Interviewer: The target is a response regulator receiver protein from Sediminispirochaeta, possibly a single domain of it: MLKVFFVDDDTSILNSFRRLLQYYRKQFDFSFFNNGNDAVASDIVPDVLITDAMMPGLSGMDLISLLKERIPGLITIILSGEVGASFPDELGIDYFLEKPCDVEDIIDILEKYEA

The starting binder is a nanobody, numbered sequentially along its chain: QVQLVESGGGLVQAGDSLRLSCAASGRTFSIFVMAWFRQAPGKEREFVAAIKWPSGRTYYADSVRGRFTISKDNAKNTVNLRMNSLKSEDTAIYYCAASQIVSSTPSTSTGYYRYWGQGTQVTVSS

Co-folded model of the target and the binder:
Amino acid sequence: MLKVFFVDDDTSILNSFRRLLQYYRKQFDFSFFNNGNDAVASDIVPDVLITDAMMPGLSGMDLISLLKERIPGLITIILSGEVGASFPDELGIDYFLEKPCDVEDIIDILEKYEA
Amino acid sequence: QVQLVESGGGLVQAGDSLRLSCAASGRTFSIFVMAWFRQAPGKEREFVAAIKWPSGRTYYADSVRGRFTISKDNAKNTVNLRMNSLKSEDTAIYYCAASQIVSSTPSTSTGYYRYWGQGTQVTVSS
Repeated sequence: MLKVFFVDDDTSILNSFRRLLQYYRKQFDFSFFNNGNDAVASDIVPDVLITDAMMPGLSGMDLISLLKERIPGLITIILSGEVGASFPDELGIDYFLEKPCDVEDIIDILEKYEA
Repeated sequence: QVQLVESGGGLVQAGDSLRLSCAASGRTFSIFVMAWFRQAPGKEREFVAAIKWPSGRTYYADSVRGRFTISKDNAKNTVNLRMNSLKSEDTAIYYCAASQIVSSTPSTSTGYYRYWGQGTQVTVSS
């Protein structure tokens, strides 16, 4: 079962995704964090990280860098409110999630990585 | 990190059909949407069609709806554009494009697409 981290300091966004994704908890193991430090400190080793880019404290970019160092195969998705946000290719970000997006698009992505 | 190579362009007569292919290589696993754009002489690139890679859902510009079909082949990492009932107005360089951006409806703006092929010429004569 894929382990998926969802990190965003905006609790209304986290709660929206928690509700939308609840029907897929039998297929994917979702963990939700409202800050990057708690995600880094977790005992769970994620397969997929979905994170907001801009967060107080540990930013989404810093979170990606830290976790990819430990988990080279980590699939990384930036949650962005802006179309066409550009990040360096060397960070290896796999997807940019634009709002609004369909829950089915997220699930379709996750299903590509299922064993 | 993604390389796109178009093929299948050429000279045809109005009313003919033509099939374009776009082969993707490199870090293709993260492609979410692929699209075709075209550029006629003296004009800006304009959107033609797009396909969401995971789902296969398709989107078309009004000027080509019903005549053109975009499709994908997962095994070959290719996207195809079948063009039927070609008109002289379809004469252009056709470009393949790809994006990692996940959205409900793929944008028709060129800035949405990070990766581009070199283009293939399609010429439709009367």

How does it sit?

Designer: The structures and outcomes here are all computed predictions, not measurements. CDR3 pairs its backbone with the target's strand at Phe96 and with Glu98. CDR1 lies against target residues Asp94, Tyr95, Lys112 and Tyr113, while CDR2 meets the helix bearing Asp105 and Asp108. This is our working design until a round improves on it.

Interviewer: What does R114K do? The binder's Arg114 forms a salt bridge with the target's Asp89 and a hydrogen bond to its Phe87 backbone.

Designer: The predicted effect is neutral, so Arg114 stays. Lysine keeps just the salt bridge, suggesting that the hydrogen bond matters little.

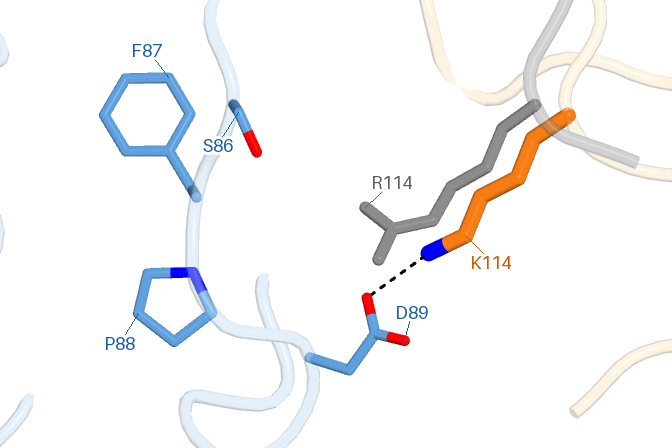
Close-up of R114K near target Phe87 and Asp89, with the old side chain gray, the new one orange and target residues blue. In every panel, a dashed line is a polar contact in that particular model; the text goes by what most predictions agree on, which may be fewer bonds.

Interviewer: And V102R? Val102 nestles among the target's Tyr95, Phe96, Leu97, Asp105 and Ile109, pairing backbones with Phe96 and Glu98.

Designer: The predicted effect is strongly negative, and no reliable binding arrangement emerges. This largely hydrophobic pocket probably cannot accommodate a long, charged side chain.

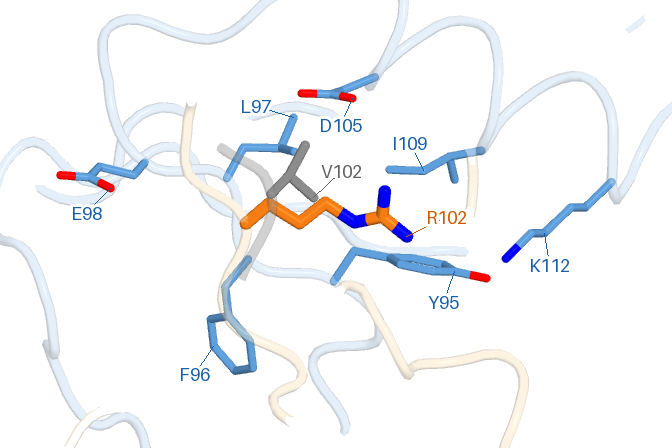
V102R with target Tyr95, Leu97, Asp105 and Ile109.

Interviewer: What about S55G/I101L? Ser55 grazes the target's Asp108, and Ile101 rests against its Glu98.

Designer: The pair has a large negative predicted effect, leaving the binder's placement uncertain. Glycine may loosen CDR2, or leucine may suit the paired strand less than beta-branched isoleucine, but I can't separate them.

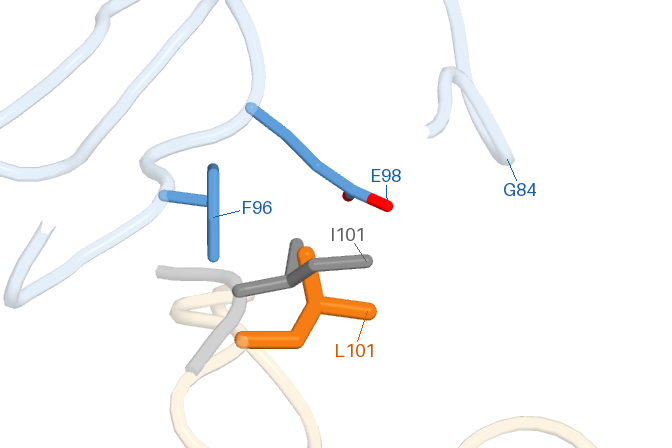
I101L with target Gly84, Phe96 and Glu98.

Interviewer: Take P54H/Q100V. Pro54 touches the target's Asp108. Gln100 hydrogen-bonds to the backbone of target Ile93 and Asp94, lies against Asp94 and Phe96, and pairs backbones with Phe96.

Designer: Strongly negative in the prediction, with no dependable model of the complex. Valine cannot make glutamine's side-chain hydrogen bonds, and histidine gives up proline's rigidity. Either could be responsible.

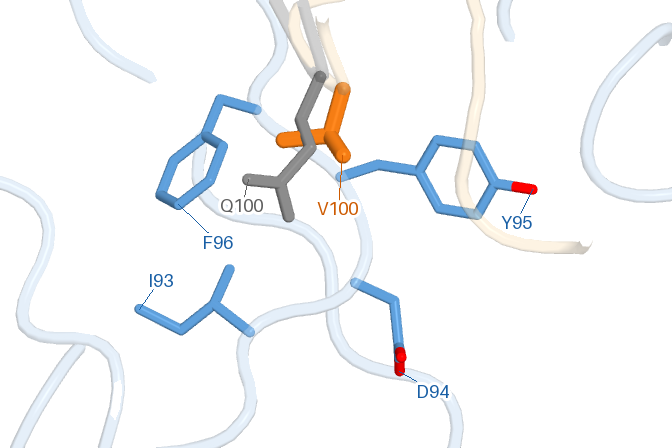
Q100V with target Ile93, Asp94, Tyr95 and Phe96.

Interviewer: How about R27K? Arg27 leans on the target's Gly92, hydrogen-bonds to the Gly92 and Ile93 backbone, and forms a salt bridge with Asp94.

Designer: The prediction is essentially unchanged, and Arg27 stays. Lysine makes no lasting contact with the target, so arginine's interactions here seem dispensable.

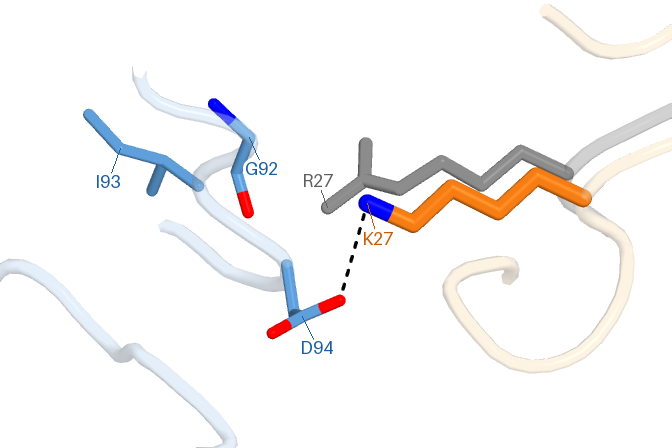
R27K with target Gly92, Ile93 and Asp94.

Interviewer: What happens with S103D/S104F? Ser103 touches the target's Glu98, and Ser104 hydrogen-bonds to its Asp102.

Designer: The predicted effect is heavily negative, and the binder has no trustworthy placement. Aspartate may be repelled by this acidic patch, or phenylalanine may crowd it.

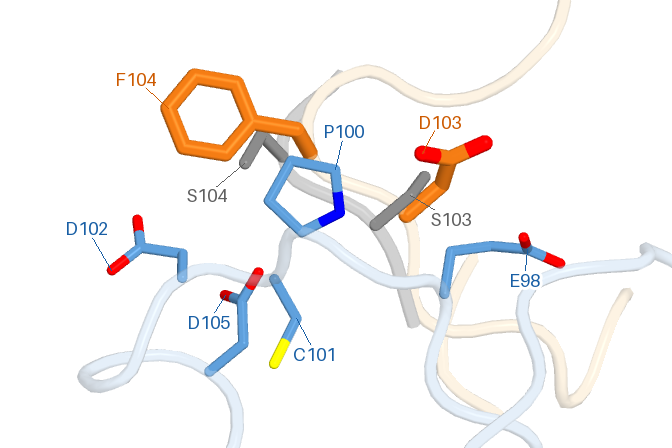
S103D/S104F with target Glu98, Pro100, Asp102 and Asp105.

Interviewer: And F29R/W53R? Phe29 lies against the target's Lys112 and Tyr113, its backbone hydrogen-bonding to Tyr95 and Lys112. Trp53 has no consistent contact.

Designer: The predicted effect is strongly positive, and both enter the working design. Arg29 keeps those backbone bonds and adds one to Tyr113. Its side chain forms a salt bridge with the target's Asp94 and hydrogen-bonds to the Gly73 and Leu74 backbone. These may outweigh the like charges now nearby, target Lys68 for Arg29 and Lys112 for Arg53, though this round cannot divide the credit.

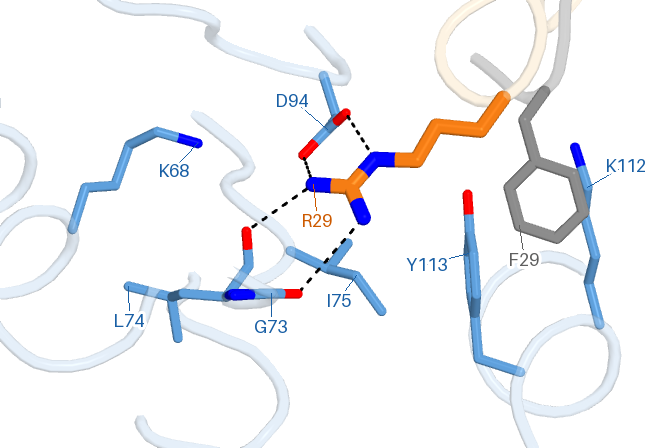
F29R with target Lys68, Gly73, Leu74, Asp94 and Tyr113.

Interviewer: What of S107G? Ser107, in CDR3, makes no sustained contact with the target.

Designer: It has a positive predicted effect and joins the working design. Glycine makes no contact either, but Ser104 now pairs backbones with target Pro100, Lys52 settles against Asp105, and Ile101 against Glu98. Val102 loses its packing with target Phe96, and the binder's Tyr112 leaves Val83. Glycine's flexibility may let the loop reseat.

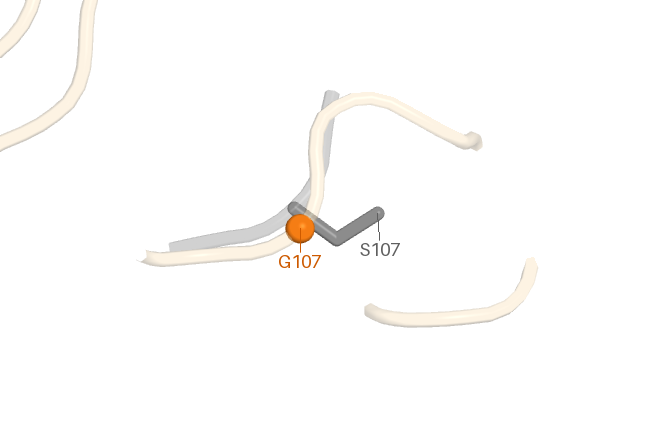
S107G, with no target residue near enough to be drawn.

Interviewer: Consider R29F/P54L. Arg29 reaches the target's Asp94 and Leu74 backbone, and Pro54 touches its Asp108.

Designer: Together their predicted effect is sharply negative. Leu54 spreads across target Asp108, Ile109 and Lys112, and Lys52 gains a salt bridge with Asp102. Phe29 returns to Lys112 and Tyr113, while Arg27 leaves Gly92. Losing Arg29's polar contacts is a plausible cause, though leucine may contribute.

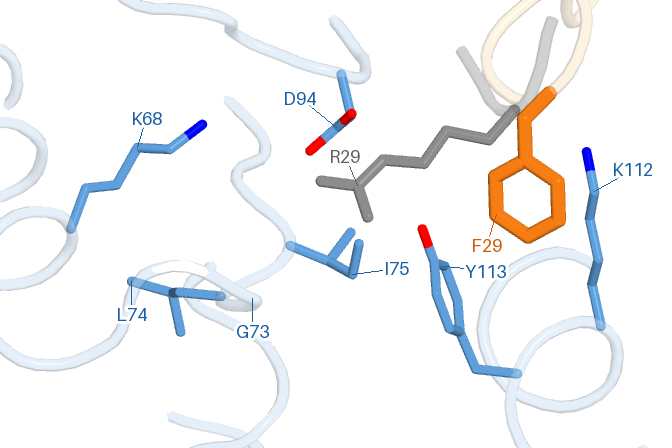
R29F with target Leu74, Asp94, Lys112 and Tyr113.

Interviewer: And R29N/Q100I? Both original side chains hydrogen-bond to target backbone, Arg29 at Leu74 and Gln100 at Ile93 and Asp94.

Designer: A large negative effect is predicted. Asn29 hydrogen-bonds to the target's Tyr113 but misses Leu74 and Asp94, and Ile100 retains only the pairing with Phe96. Ser30 gains a bond to the Asp94 backbone, apparently too little to offset the lost polar contacts.

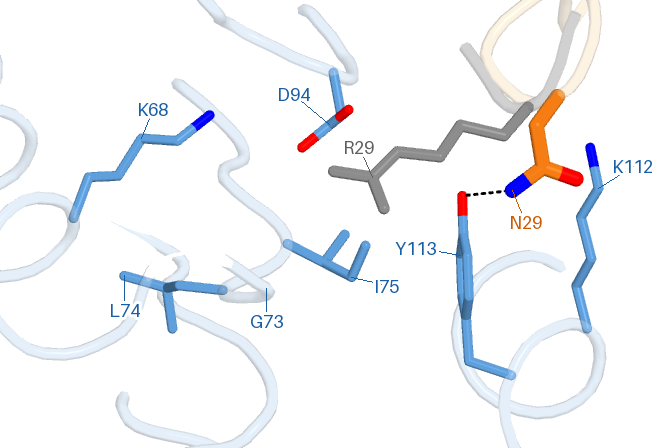
R29N with target Leu74, Asp94, Lys112 and Tyr113.

Interviewer: What about R29I/S30N? Arg29 has its salt bridge with the target's Asp94, which Ser30 also touches.

Designer: The predicted effect is steeply negative. Asn30 adds a hydrogen bond to Asp94, while Ile29 rests on target Tyr113 and Arg27 slips from Gly92. A neutral hydrogen bond next door seemingly cannot replace arginine's contacts.

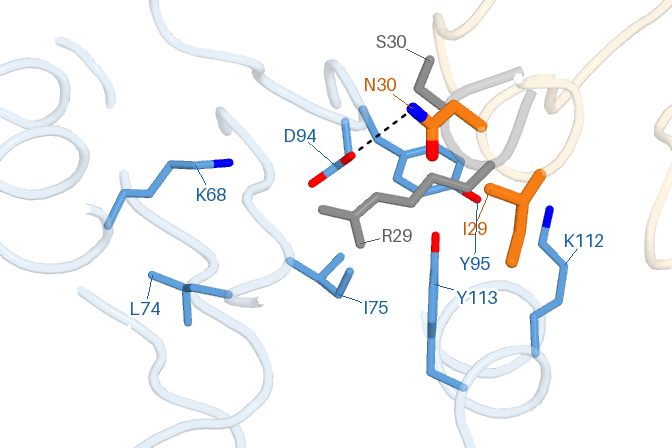
R29I/S30N with target Leu74, Asp94, Tyr95 and Tyr113.

Interviewer: How does S104M fare? Ser104 hydrogen-bonds to the target's Asp102 and Pro100 backbone.

Designer: Its predicted effect is negligible, and serine stays. Methionine trades those bonds for contact with target Cys101, while the binder's Gln1 meets Asp89 and Ile101 leaves Glu98. Serine's bonds appear replaceable.

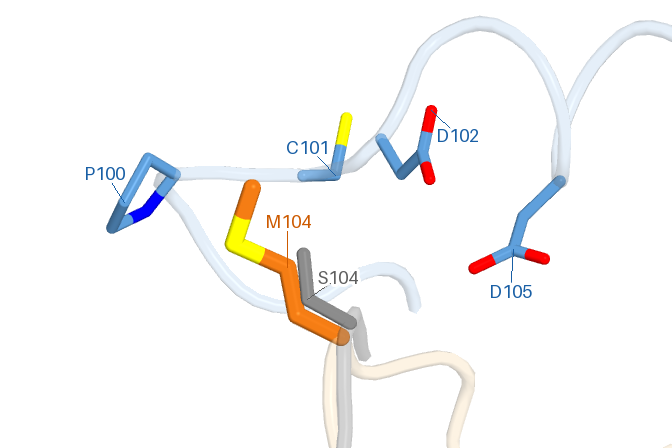
S104M with target Pro100, Cys101 and Asp102.

Interviewer: Take R29F/I101T. Arg29 links the target's Leu74 and Asp94, and Ile101 sits against its Glu98.

Designer: The prediction shows a large negative effect. Thr101 still touches Glu98, whereas Phe29 exchanges those links for contact with target Lys112 and Tyr113. Gln100 also stops packing against Asp94. I suspect position 29, though threonine isn't tested alone.

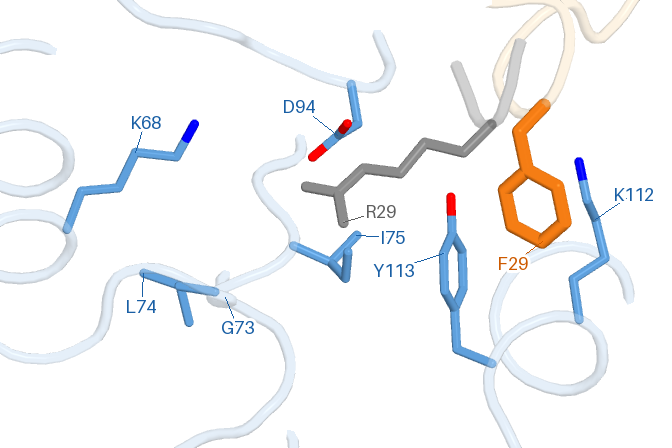
R29F with target Gly73, Leu74, Asp94 and Tyr113.

Interviewer: And R29N/R114S? These arginines form salt bridges with the target's Asp94 and Asp89, respectively.

Designer: Strongly negative, by the prediction. Asn29 keeps only backbone bonds to target Tyr95 and Lys112, and Ser114 has no persistent contact. Removing positive charge opposite these acids is probably costly, but each substitution's share is unknown.

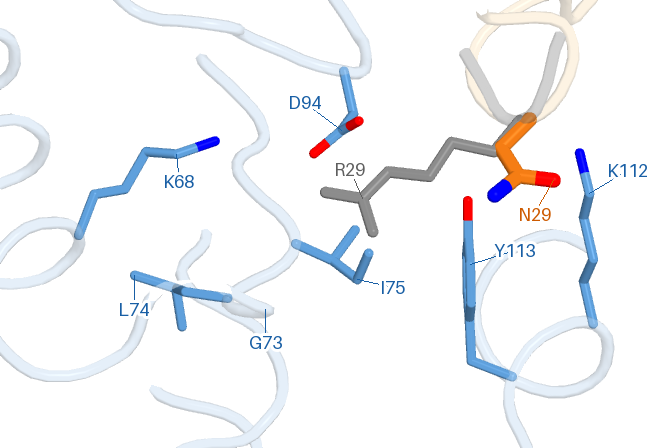
R29N with target Lys68, Leu74, Asp94 and Lys112.

Interviewer: What does R29M do alone? Besides reaching the target's Leu74 and Asp94, Arg29 sits near its positively charged Lys68.

Designer: The predicted effect is large and negative. Methionine touches target Tyr113 and keeps the backbone bonds to Tyr95 and Lys112, but loses Leu74 and Asp94. This round isolates position 29 and suggests that a long side chain isn't enough without arginine's charged, hydrogen-bonding tip.

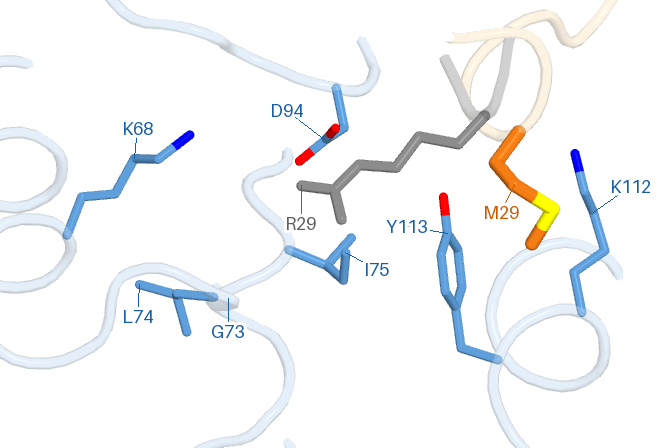
R29M with target Lys68, Leu74, Asp94 and Tyr113.

Interviewer: How about I101F? Ile101 lies against the target's Glu98.

Designer: That has a negative predicted effect. The ring reaches target Val83 and Phe96, and neighboring residues gain contacts too. However, Val102 loses target Ile109, Lys52 stops packing against Asp105, and Ser104 loses its backbone pairing with Pro100. The bulkier group may pull CDR3 out of position.

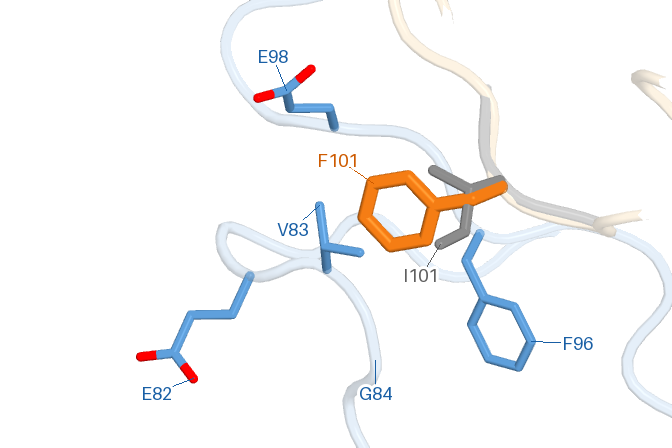
I101F with target Val83, Phe96 and Glu98.

Interviewer: And V102W? Val102 sits among the target's Tyr95, Leu97, Asp105 and Ile109.

Designer: The predicted effect is severely negative, with no credible placement for the binder. Since arginine fares similarly, the pocket probably limits size, even for a hydrophobic residue.

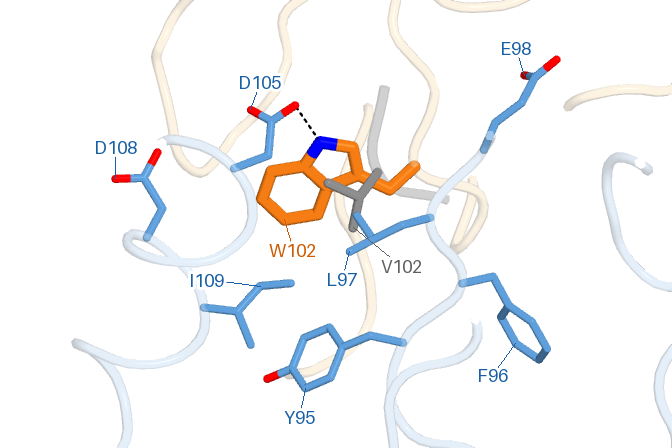
V102W with target Tyr95, Leu97, Asp105 and Ile109.

Interviewer: Which design is best overall?

Designer: The one carrying F29R/W53R/S107G, which is predicted to be far better than the start and has a confidently modelled interface: QVQLVESGGGLVQAGDSLRLSCAASGRTRSIFVMAWFRQAPGKEREFVAAIKRPSGRTYYADSVRGRFTISKDNAKNTVNLRMNSLKSEDTAIYYCAASQIVSSTPGTSTGYYRYWGQGTQVTVSS

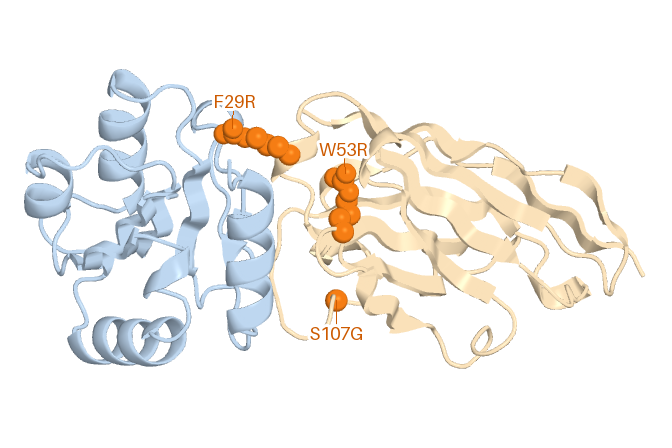
The whole final complex, with the target pale blue, the binder pale orange and side chains that differ from the start as orange spheres.

Interviewer: So what does this target want from a binder?

Designer: The predictions favor arginine at binder position 29, reaching the target's Asp94 and Leu74 backbone, and a compact valine at 102, tucked beside Tyr95, Leu97 and Ile109 while pairing with the strand. Glycine at 107 helps, apparently indirectly. Gln100, Ile101 and Pro54 seem worth keeping, though the evidence comes mostly from paired substitutions, and Arg53's own value is unresolved. Phe32 and Lys52 contact the target's helix but are untested. Positions 27 and 114 tolerate lysine, and 104 tolerates methionine. The predictions argue against neutral residues at 29, large ones at 102 and phenylalanine at 101, even where a substitution brings new contacts.